User: The target is the addiction module toxin RelE from Prevotella.

Target sequence: MKWNVEFTKEFLRMAKPLWKRYRSLMDDLDEFRKSLTDDPFQGVVLQPGIRKIRMAIKSKGGGKSKGARIITLTFAVDEEKAKVVLLLIYDHNQADTVDRKMVKIVAQRLGYDVDDLQDEGKTK

Starting nanobody, numbered sequentially along the chain: QVKLQESGGGLVQPGESLTLSCAVSVRTLSIDVMGWYRQAPGKQREMVASINRNGSAIYLDSVKGRFTVSRDNTKNTVKLQMNSLKPEDTAIYYCNAWFTRRDLASLYWGQGTQVTVSS

Modelled complex:
Amino acid sequence: MKWNVEFTKEFLRMAKPLWKRYRSLMDDLDEFRKSLTDDPFQGVVLQPGIRKIRMAIKSKGGGKSKGARIITLTFAVDEEKAKVVLLLIYDHNQADTVDRKMVKIVAQRLGYDVDDLQDEGKTK
Amino acid sequence: QVKLQESGGGLVQPGESLTLSCAVSVRTLSIDVMGWYRQAPGKQREMVASINRNGSAIYLDSVKGRFTVSRDNTKNTVKLQMNSLKPEDTAIYYCNAWFTRRDLASLYWGQGTQVTVSS
């Protein structure tokens, strides 16, 4: 099963300062997107359908632990309409926790009701 | 559905110039940022230049002052003027573009065009 992977406008807005700093970022994102088409159930579950996934930024160094954090929304209507939407991206150094209001706003624009994001994802 | 097509690559001597062009086949989507990337044999693909809708551009340090990116928002094209070419500029050059629709964004890549600067 191949998952359809999309991005949000907010993801793009957040990615722009990162790719100015890290030359590999677009290549890293393309590899990451391909990995999600095969398996979107990576990282830590923040709540049903919402995950936080670590991505290495090759030009930054330090592997996944010092790389980017990506917030995803995963949902499937059926096997032919499985979708992963990359909602937000941020550098590990920018925050230990995700901005819950932004996750809710972006998810709600896609029609997903995220009523309770008080439990933050735990790093495995 | 969306296609990006690069043109303008070729074989040149050091110090010569090339202009790469990238045409986008779809007129109905909003295009946010467009860019040029390159991949030399055995290396990772890296950003060469990026240009926002308003014309603001950023460049790889090693090409600043030699390369200029520009875009024509009415024709949905992006160009890369490459002056003072060096052998280390040899690579496959890819254009890409971020498209937006409502609250979504999508990244598309071209197929690439070869630029070879003889050593």
């Amino acid at each position: 099963m191949k998952w359809n992977v999309e991005f949000t406008k907010e993801f793009l807005r957040m990615a722009k300062p990162l790719w100015k700093r890290y030359r590999s970022l677009m290549d890293d994102l393309d590899e990451f997107r391909k990995s999600l088409t095969d398996d979107p159930f990576q990282g830590v579950v923040l709540q049903p359908g919402i995950r936080k996934i670590r991505m290495a930024i090759k030009s930054k160094g330090g592997g996944k632990s010092k790389g980017a954090r990506i917030i995803t929304l995963t949902f499937a209507v059926d096997e032919e309409k499985a979708k992963v939407v990359l909602l937000l991206i941020y550098d590990h150094n920018q925050a230990d926790t995700v901005d819950r209001k932004m996750v809710k706003i972006v998810a709600q624009r896609l029609g997903y009701d995220v009523d309770d994001l008080q439990d933050e994802g735990k790093t495995k | 559905q969306v296609k990006l097509q690069e043109s303008g690559g070729g074989l040149v001597q050091p110090g010569e110039s090339l202009t790469l062009s990238c045409a986008v086949s779809v007129r109905t989507l909003s295009i946010d940022v467009m860019g040029w990337y390159r991949q030399a044999p055995g290396k990772q693909r890296e950003m060469v230049a990026s240009i926002n809708r308003n014309g603001s551009a950023i460049y790889l340090d090693s090409v600043k002052g030699r390369f200029t990116v520009s875009r024509d928002n009415t024709k949905n094209t992006v160009k890369l003027q490459m002056n003072s070419l060096k052998p280390e500029d040899t690579a496959i050059y890819y254009c890409n573009a971020w498209f937006t629709r409502r609250d979504l964004a999508s990244l598309y890549w071209g197929q690439g065009t070869q630029v070879t600067v003889s050593s």

Every structure and outcome here is a model's prediction, and none is a laboratory measurement.

What are D32G and A105G together likely to do to binding?

Reply: Likely diminish it greatly. The nanobody's Asp32, in CDR1, forms a salt bridge with the target's Lys16. Ala105, in CDR3, pairs backbones with the target's Phe7 and rests against Phe7 and Leu12. Glycines remove both side chains and add flexibility, and either could be why the model cannot place this design reliably.

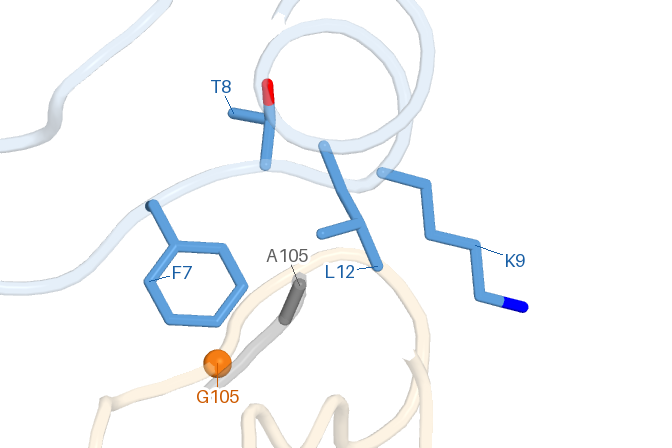
A105G near the target's Phe7 and Leu12, with the old side chain gray, the new one orange and target residues blue. Only one of the repeated predictions is pictured each time, with dashes for its possible hydrogen bonds; some don't hold up in repeat predictions, and the text doesn't count them.

User: Give me a call on T100L with D103E: keep, cut, or indifferent?

Reply: Cut; predicted binding worsens sharply. In CDR3, Thr100 leans on the target's Lys9, while Asp103 hydrogen-bonds to Lys9 backbone to backbone and touches the target's Arg109. The longer replacements may unsettle the loop, but no dependable complex emerges to show it.

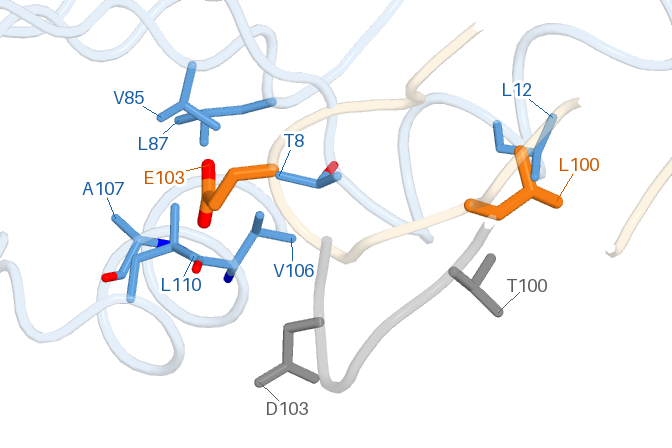
T100L and D103E overlaid on the incumbent's pose, near the target's Thr8, Leu12 and Leu110.

User: Does L107E leave the target bound more firmly than the incumbent does?

Reply: No, far less firmly in the prediction, which finds no trustworthy binding mode. Leu107 in CDR3 only grazes the target's Met26, but a charge may be costly beside that greasy side chain.

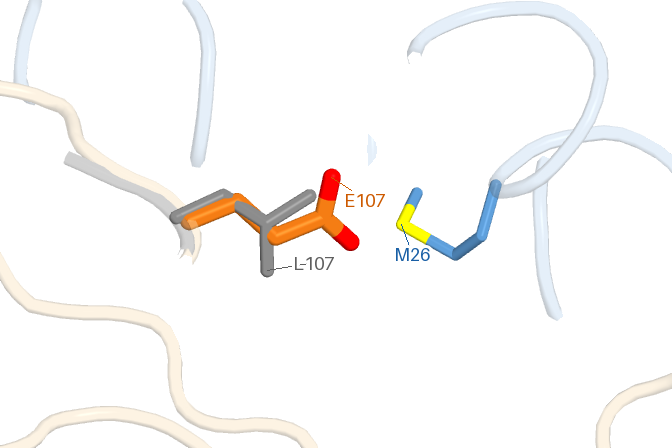
L107E overlaid on the incumbent's pose, beside the target's Met26.

User: What's N52S likely to do?

Reply: Likely weaken binding a great deal, leaving the nanobody's placement uncertain. Asn52 in CDR2 just reaches the target's Lys16. The shorter serine may fall short, though so faint a contact hardly explains the size of the loss.

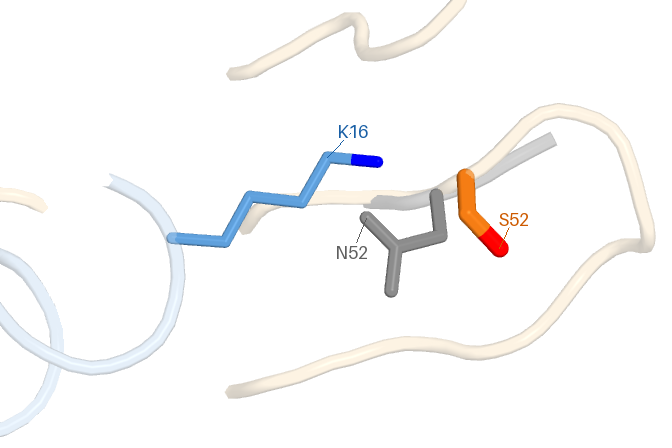
N52S beside the target's Lys16.

User: Keep or cut A105P?

Reply: Cut; modelled binding is much worse, with no settled pose. Ala105 pairs with the backbone of Phe7, on a target strand. Proline lacks an amide hydrogen and restricts the backbone, so it probably disrupts that pairing.

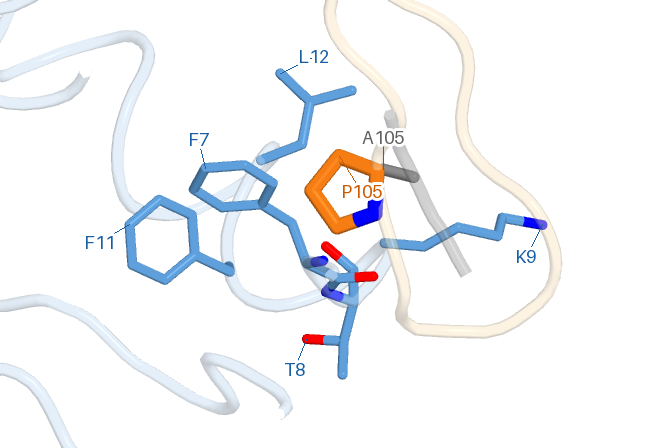
A105P overlaid on the incumbent's pose, near the target's Phe7, Thr8 and Leu12.

User: I'm curious whether W98V with A105Y holds the target more firmly.

Reply: No, the predicted hold is far weaker, and the docking is unreliable. Trp98 in CDR3 spans the target's Phe7, Leu12, Trp19 and Met26. Valine could cover little of that hydrophobic patch, and tyrosine may crowd the space Ala105 occupies. Their effects can't be separated.

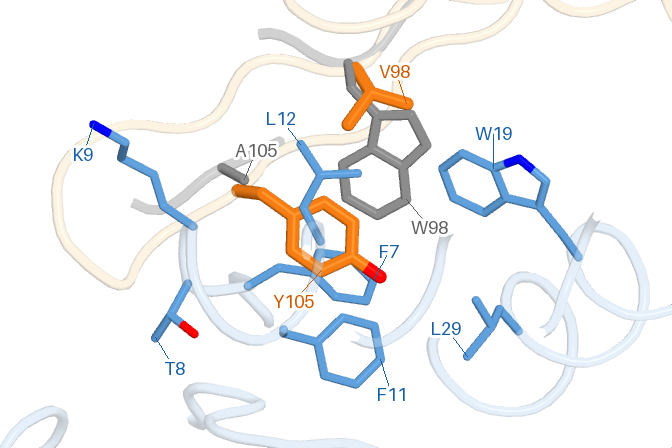
W98V and A105Y overlaid on the incumbent's pose, near the target's Phe7, Leu12 and Trp19.

User: What should I expect from N96G with W98F?

Reply: A steep fall in predicted binding, with no convincing complex. Phenylalanine keeps an aromatic ring at 98 but offers the patch less surface. Asn96, also in CDR3, only brushes the target's Met26, yet glycine there could loosen the base of the loop. Either might be responsible.

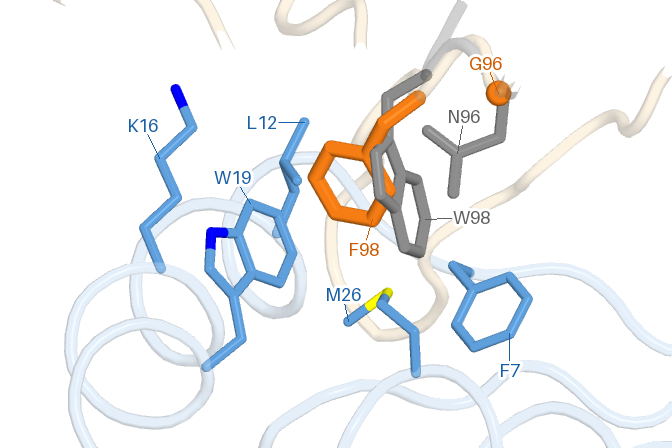
N96G and W98F overlaid on the incumbent's pose, near the target's Phe7, Trp19 and Met26.

User: What's your call on D103Y?

Reply: Keep; predicted binding improves greatly, and this design becomes the incumbent. Like aspartate, Tyr103 bonds to the backbone of the target's Lys9 and lies against its Arg109. Farther along CDR3, the backbone of Leu107 gains a hydrogen bond to the target's Arg33. An aromatic face may suit the arginine and help seat the loop, though such similar contacts only partly explain the gain.

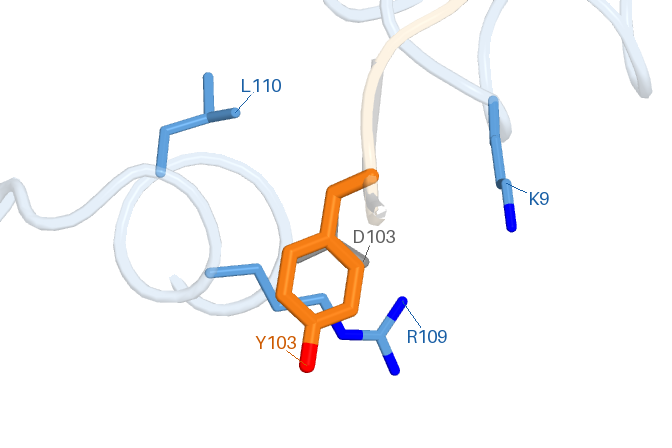
D103Y beside the target's Lys9, Arg109 and Leu110.

User: Does adding S50N and L104R bind the target more firmly?

Reply: No, much less firmly as modelled. Position 50 in CDR2 skims the target's Trp19 either way. In CDR3, Leu104 sits against the target's Leu110, whereas arginine forms a salt bridge with its Glu6 and comes close to the like charge of its Lys83. The nanobody shifts, losing the Tyr103 contact with Arg109 and the Leu107 bond to Arg33. The arginine is the likelier cause, but it isn't isolated.

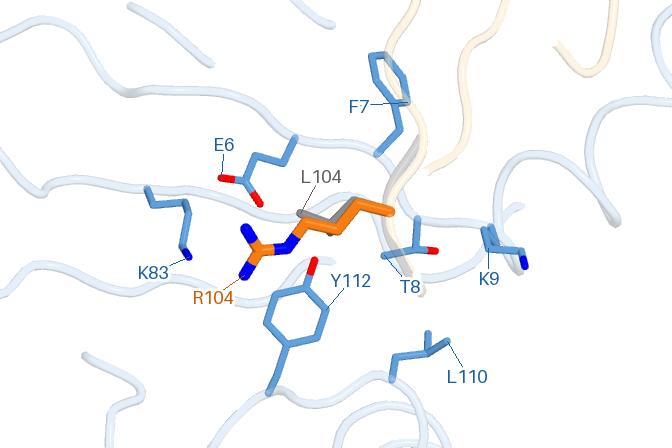
L104R among the target's Glu6, Lys83 and Leu110.

User: What are Y103E and L107F likely to do?

Reply: Likely diminish binding severely; the model finds no arrangement it trusts. Glutamate removes the ring lying against the target's Arg109, while phenylalanine enlarges the residue whose backbone bonds to its Arg33. Since tyrosine at 103 helps on its own, I suspect its loss, but this pair can't settle that.

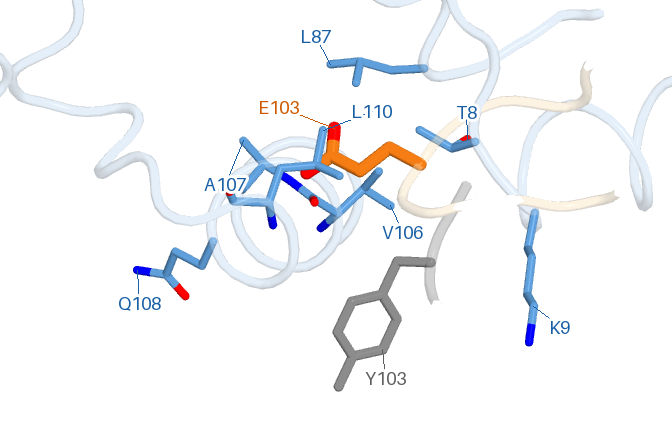
Y103E overlaid on the incumbent's pose, near the target's Thr8, Lys9 and Leu110.

User: Keep, cut, or indifferent on L107R?

Reply: Cut; computed binding drops heavily and the pose becomes uncertain. Arginine could in principle keep Leu107's backbone bond to the target's Arg33, but it brings a like charge nearby. With glutamate also faring badly, this spot probably prefers a nonpolar side chain.

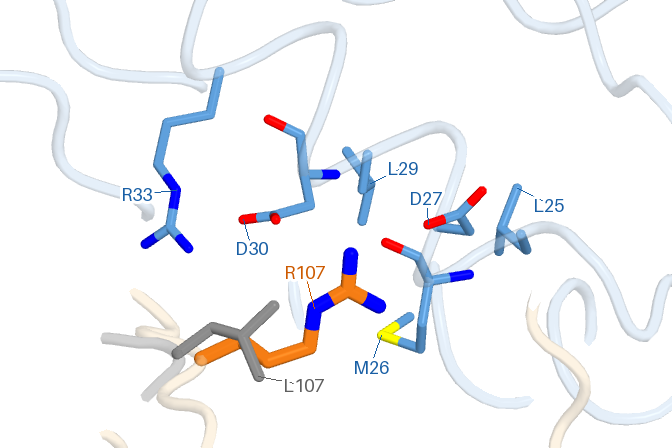
L107R overlaid on the incumbent's pose, near the target's Met26, Asp30 and Arg33.

User: Is the target held more firmly with I58L and L104F?

Reply: No, less firmly by the prediction, though the drop is more moderate. Position 58 in CDR2 meets the target's Lys20 with either residue. Phe104 keeps the contact with the target's Leu110 and adds its Glu6 and Val85. The contacts don't explain the decline, and either change could be behind it.

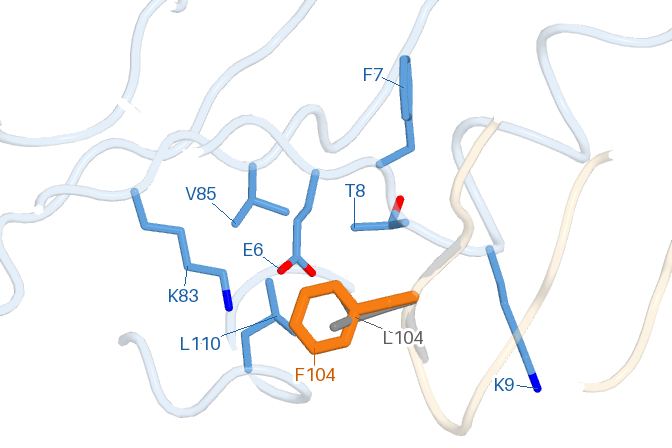
L104F near the target's Glu6, Val85 and Leu110.

User: What's S106N with L107F likely to do?

Reply: Likely enhance binding, so both changes join Tyr103 in a new incumbent. Ser106 in CDR3 hardly meets the target's Phe7, but asparagine rests on it and hydrogen-bonds to the target's Arg33 and Val5 backbone. Phe107 keeps the backbone bond to Arg33 and nestles among the target's Phe7, Met26, Leu29, Asp30 and Arg33.

Elsewhere, the nanobody's Asn52 gains a hydrogen bond to Lys16 and its Leu60 a contact with Arg23, while its Arg102 loses a backbone bond to Lys9 and its Ala105 loses touch with Leu12. The ring and amide plausibly fill the space between the target's strand and helix, though neither earns sole credit. Phe107 is evidently tolerated here, which strengthens the suspicion of Y103E in the earlier pair.

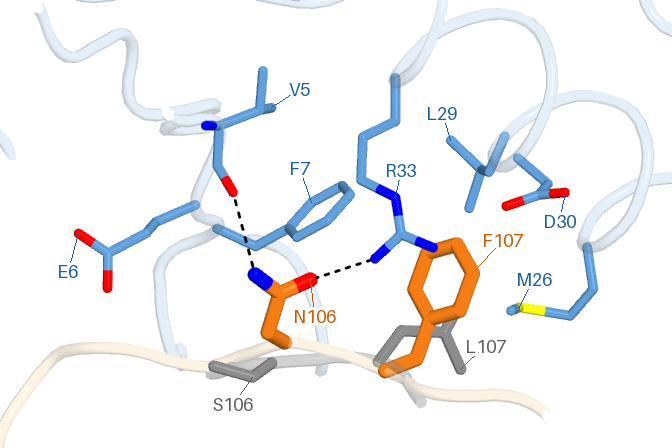
S106N and L107F among the target's Val5, Phe7, Met26 and Arg33.

User: Give me a call on V33Y with A105M.

Reply: Cut; expected binding is far worse, with no reliable placement. Val33 in CDR1 fits against the target's Lys16 and Trp19, and Ala105 lies close against its Phe7. Both replacements are bulkier, so either might prop the surfaces apart.

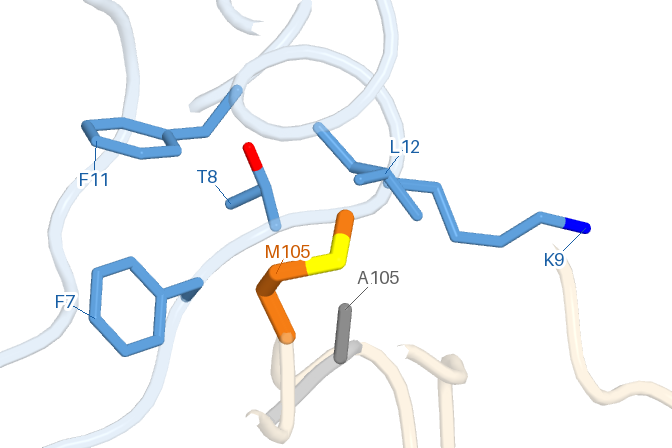
A105M overlaid on the incumbent's pose, near the target's Phe7, Phe11 and Leu12.

User: Does L104K leave the target bound more firmly?

Reply: No, far less firmly in the model. Lysine gives up leucine's contact with the target's Leu110 for a salt bridge with its Glu6. Distant links vanish too: the nanobody's Arg45 to Asp30, Met47 to the Arg23 backbone, and Asn52 to Lys16. As with arginine here, the salt bridge apparently cannot repay the lost hydrophobic contact.

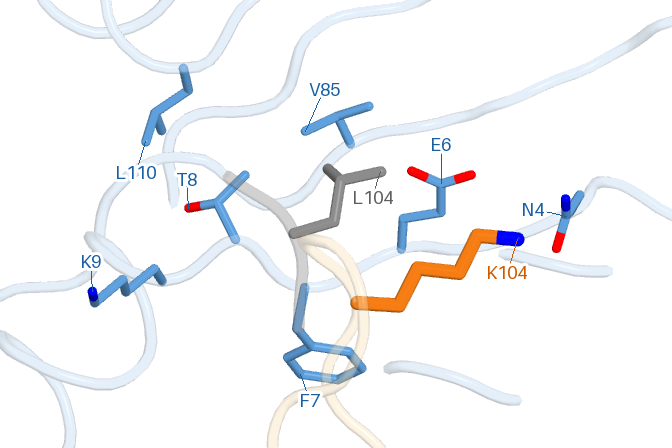
L104K near the target's Glu6, Val85 and Leu110.

User: Which design comes out best?

Reply: The one carrying D103Y, S106N and L107F, which has a confidently modelled interface and is predicted to bind far better than the start.

Its sequence: QVKLQESGGGLVQPGESLTLSCAVSVRTLSIDVMGWYRQAPGKQREMVASINRNGSAIYLDSVKGRFTVSRDNTKNTVKLQMNSLKPEDTAIYYCNAWFTRRYLANFYWGQGTQVTVSS

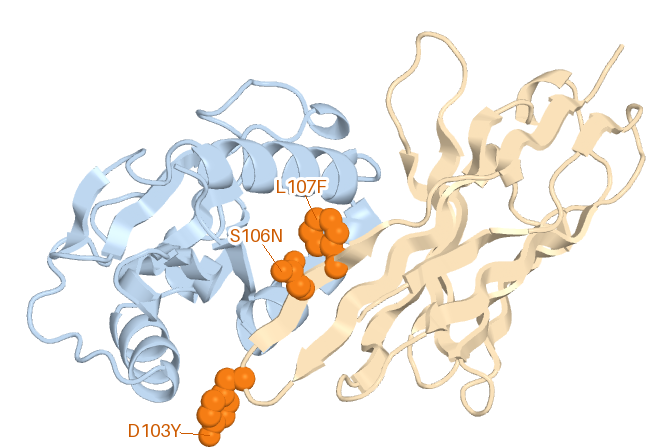
The whole final complex, with the target pale blue, the nanobody pale orange and the changed side chains as orange spheres.

User: What does this target want from a binder?

Reply: The predictions favor a CDR3 that pairs its backbone with the target's Phe7 and Lys9 and covers the neighboring hydrophobic surface. That means tyrosine at 103 against Arg109, leucine at 104 against Leu110 and a small alanine at 105. Asparagine at 106 with phenylalanine at 107 adds hydrogen bonds and packing around Phe7 and Arg33. The broad ring of Trp98 covers Phe7, Phe11, Leu12, Trp19 and Met26, although it is only ever changed alongside another residue.

Around that core, the favored design holds the target's Lys16 with Asp32 and Asn52, and its Trp19 with Val33. The framework contributes too, with Arg45 pairing with the target's Asp27 and Asp30, and Tyr37 and Trp109 lying on its Met26.

The predictions most clearly disfavor positive charge at 104, either charge at 107, proline at 105 and serine at 52. On the weaker evidence of paired changes, they also discourage glutamate at 103, a smaller residue at 98, and glycine or bulk at 105.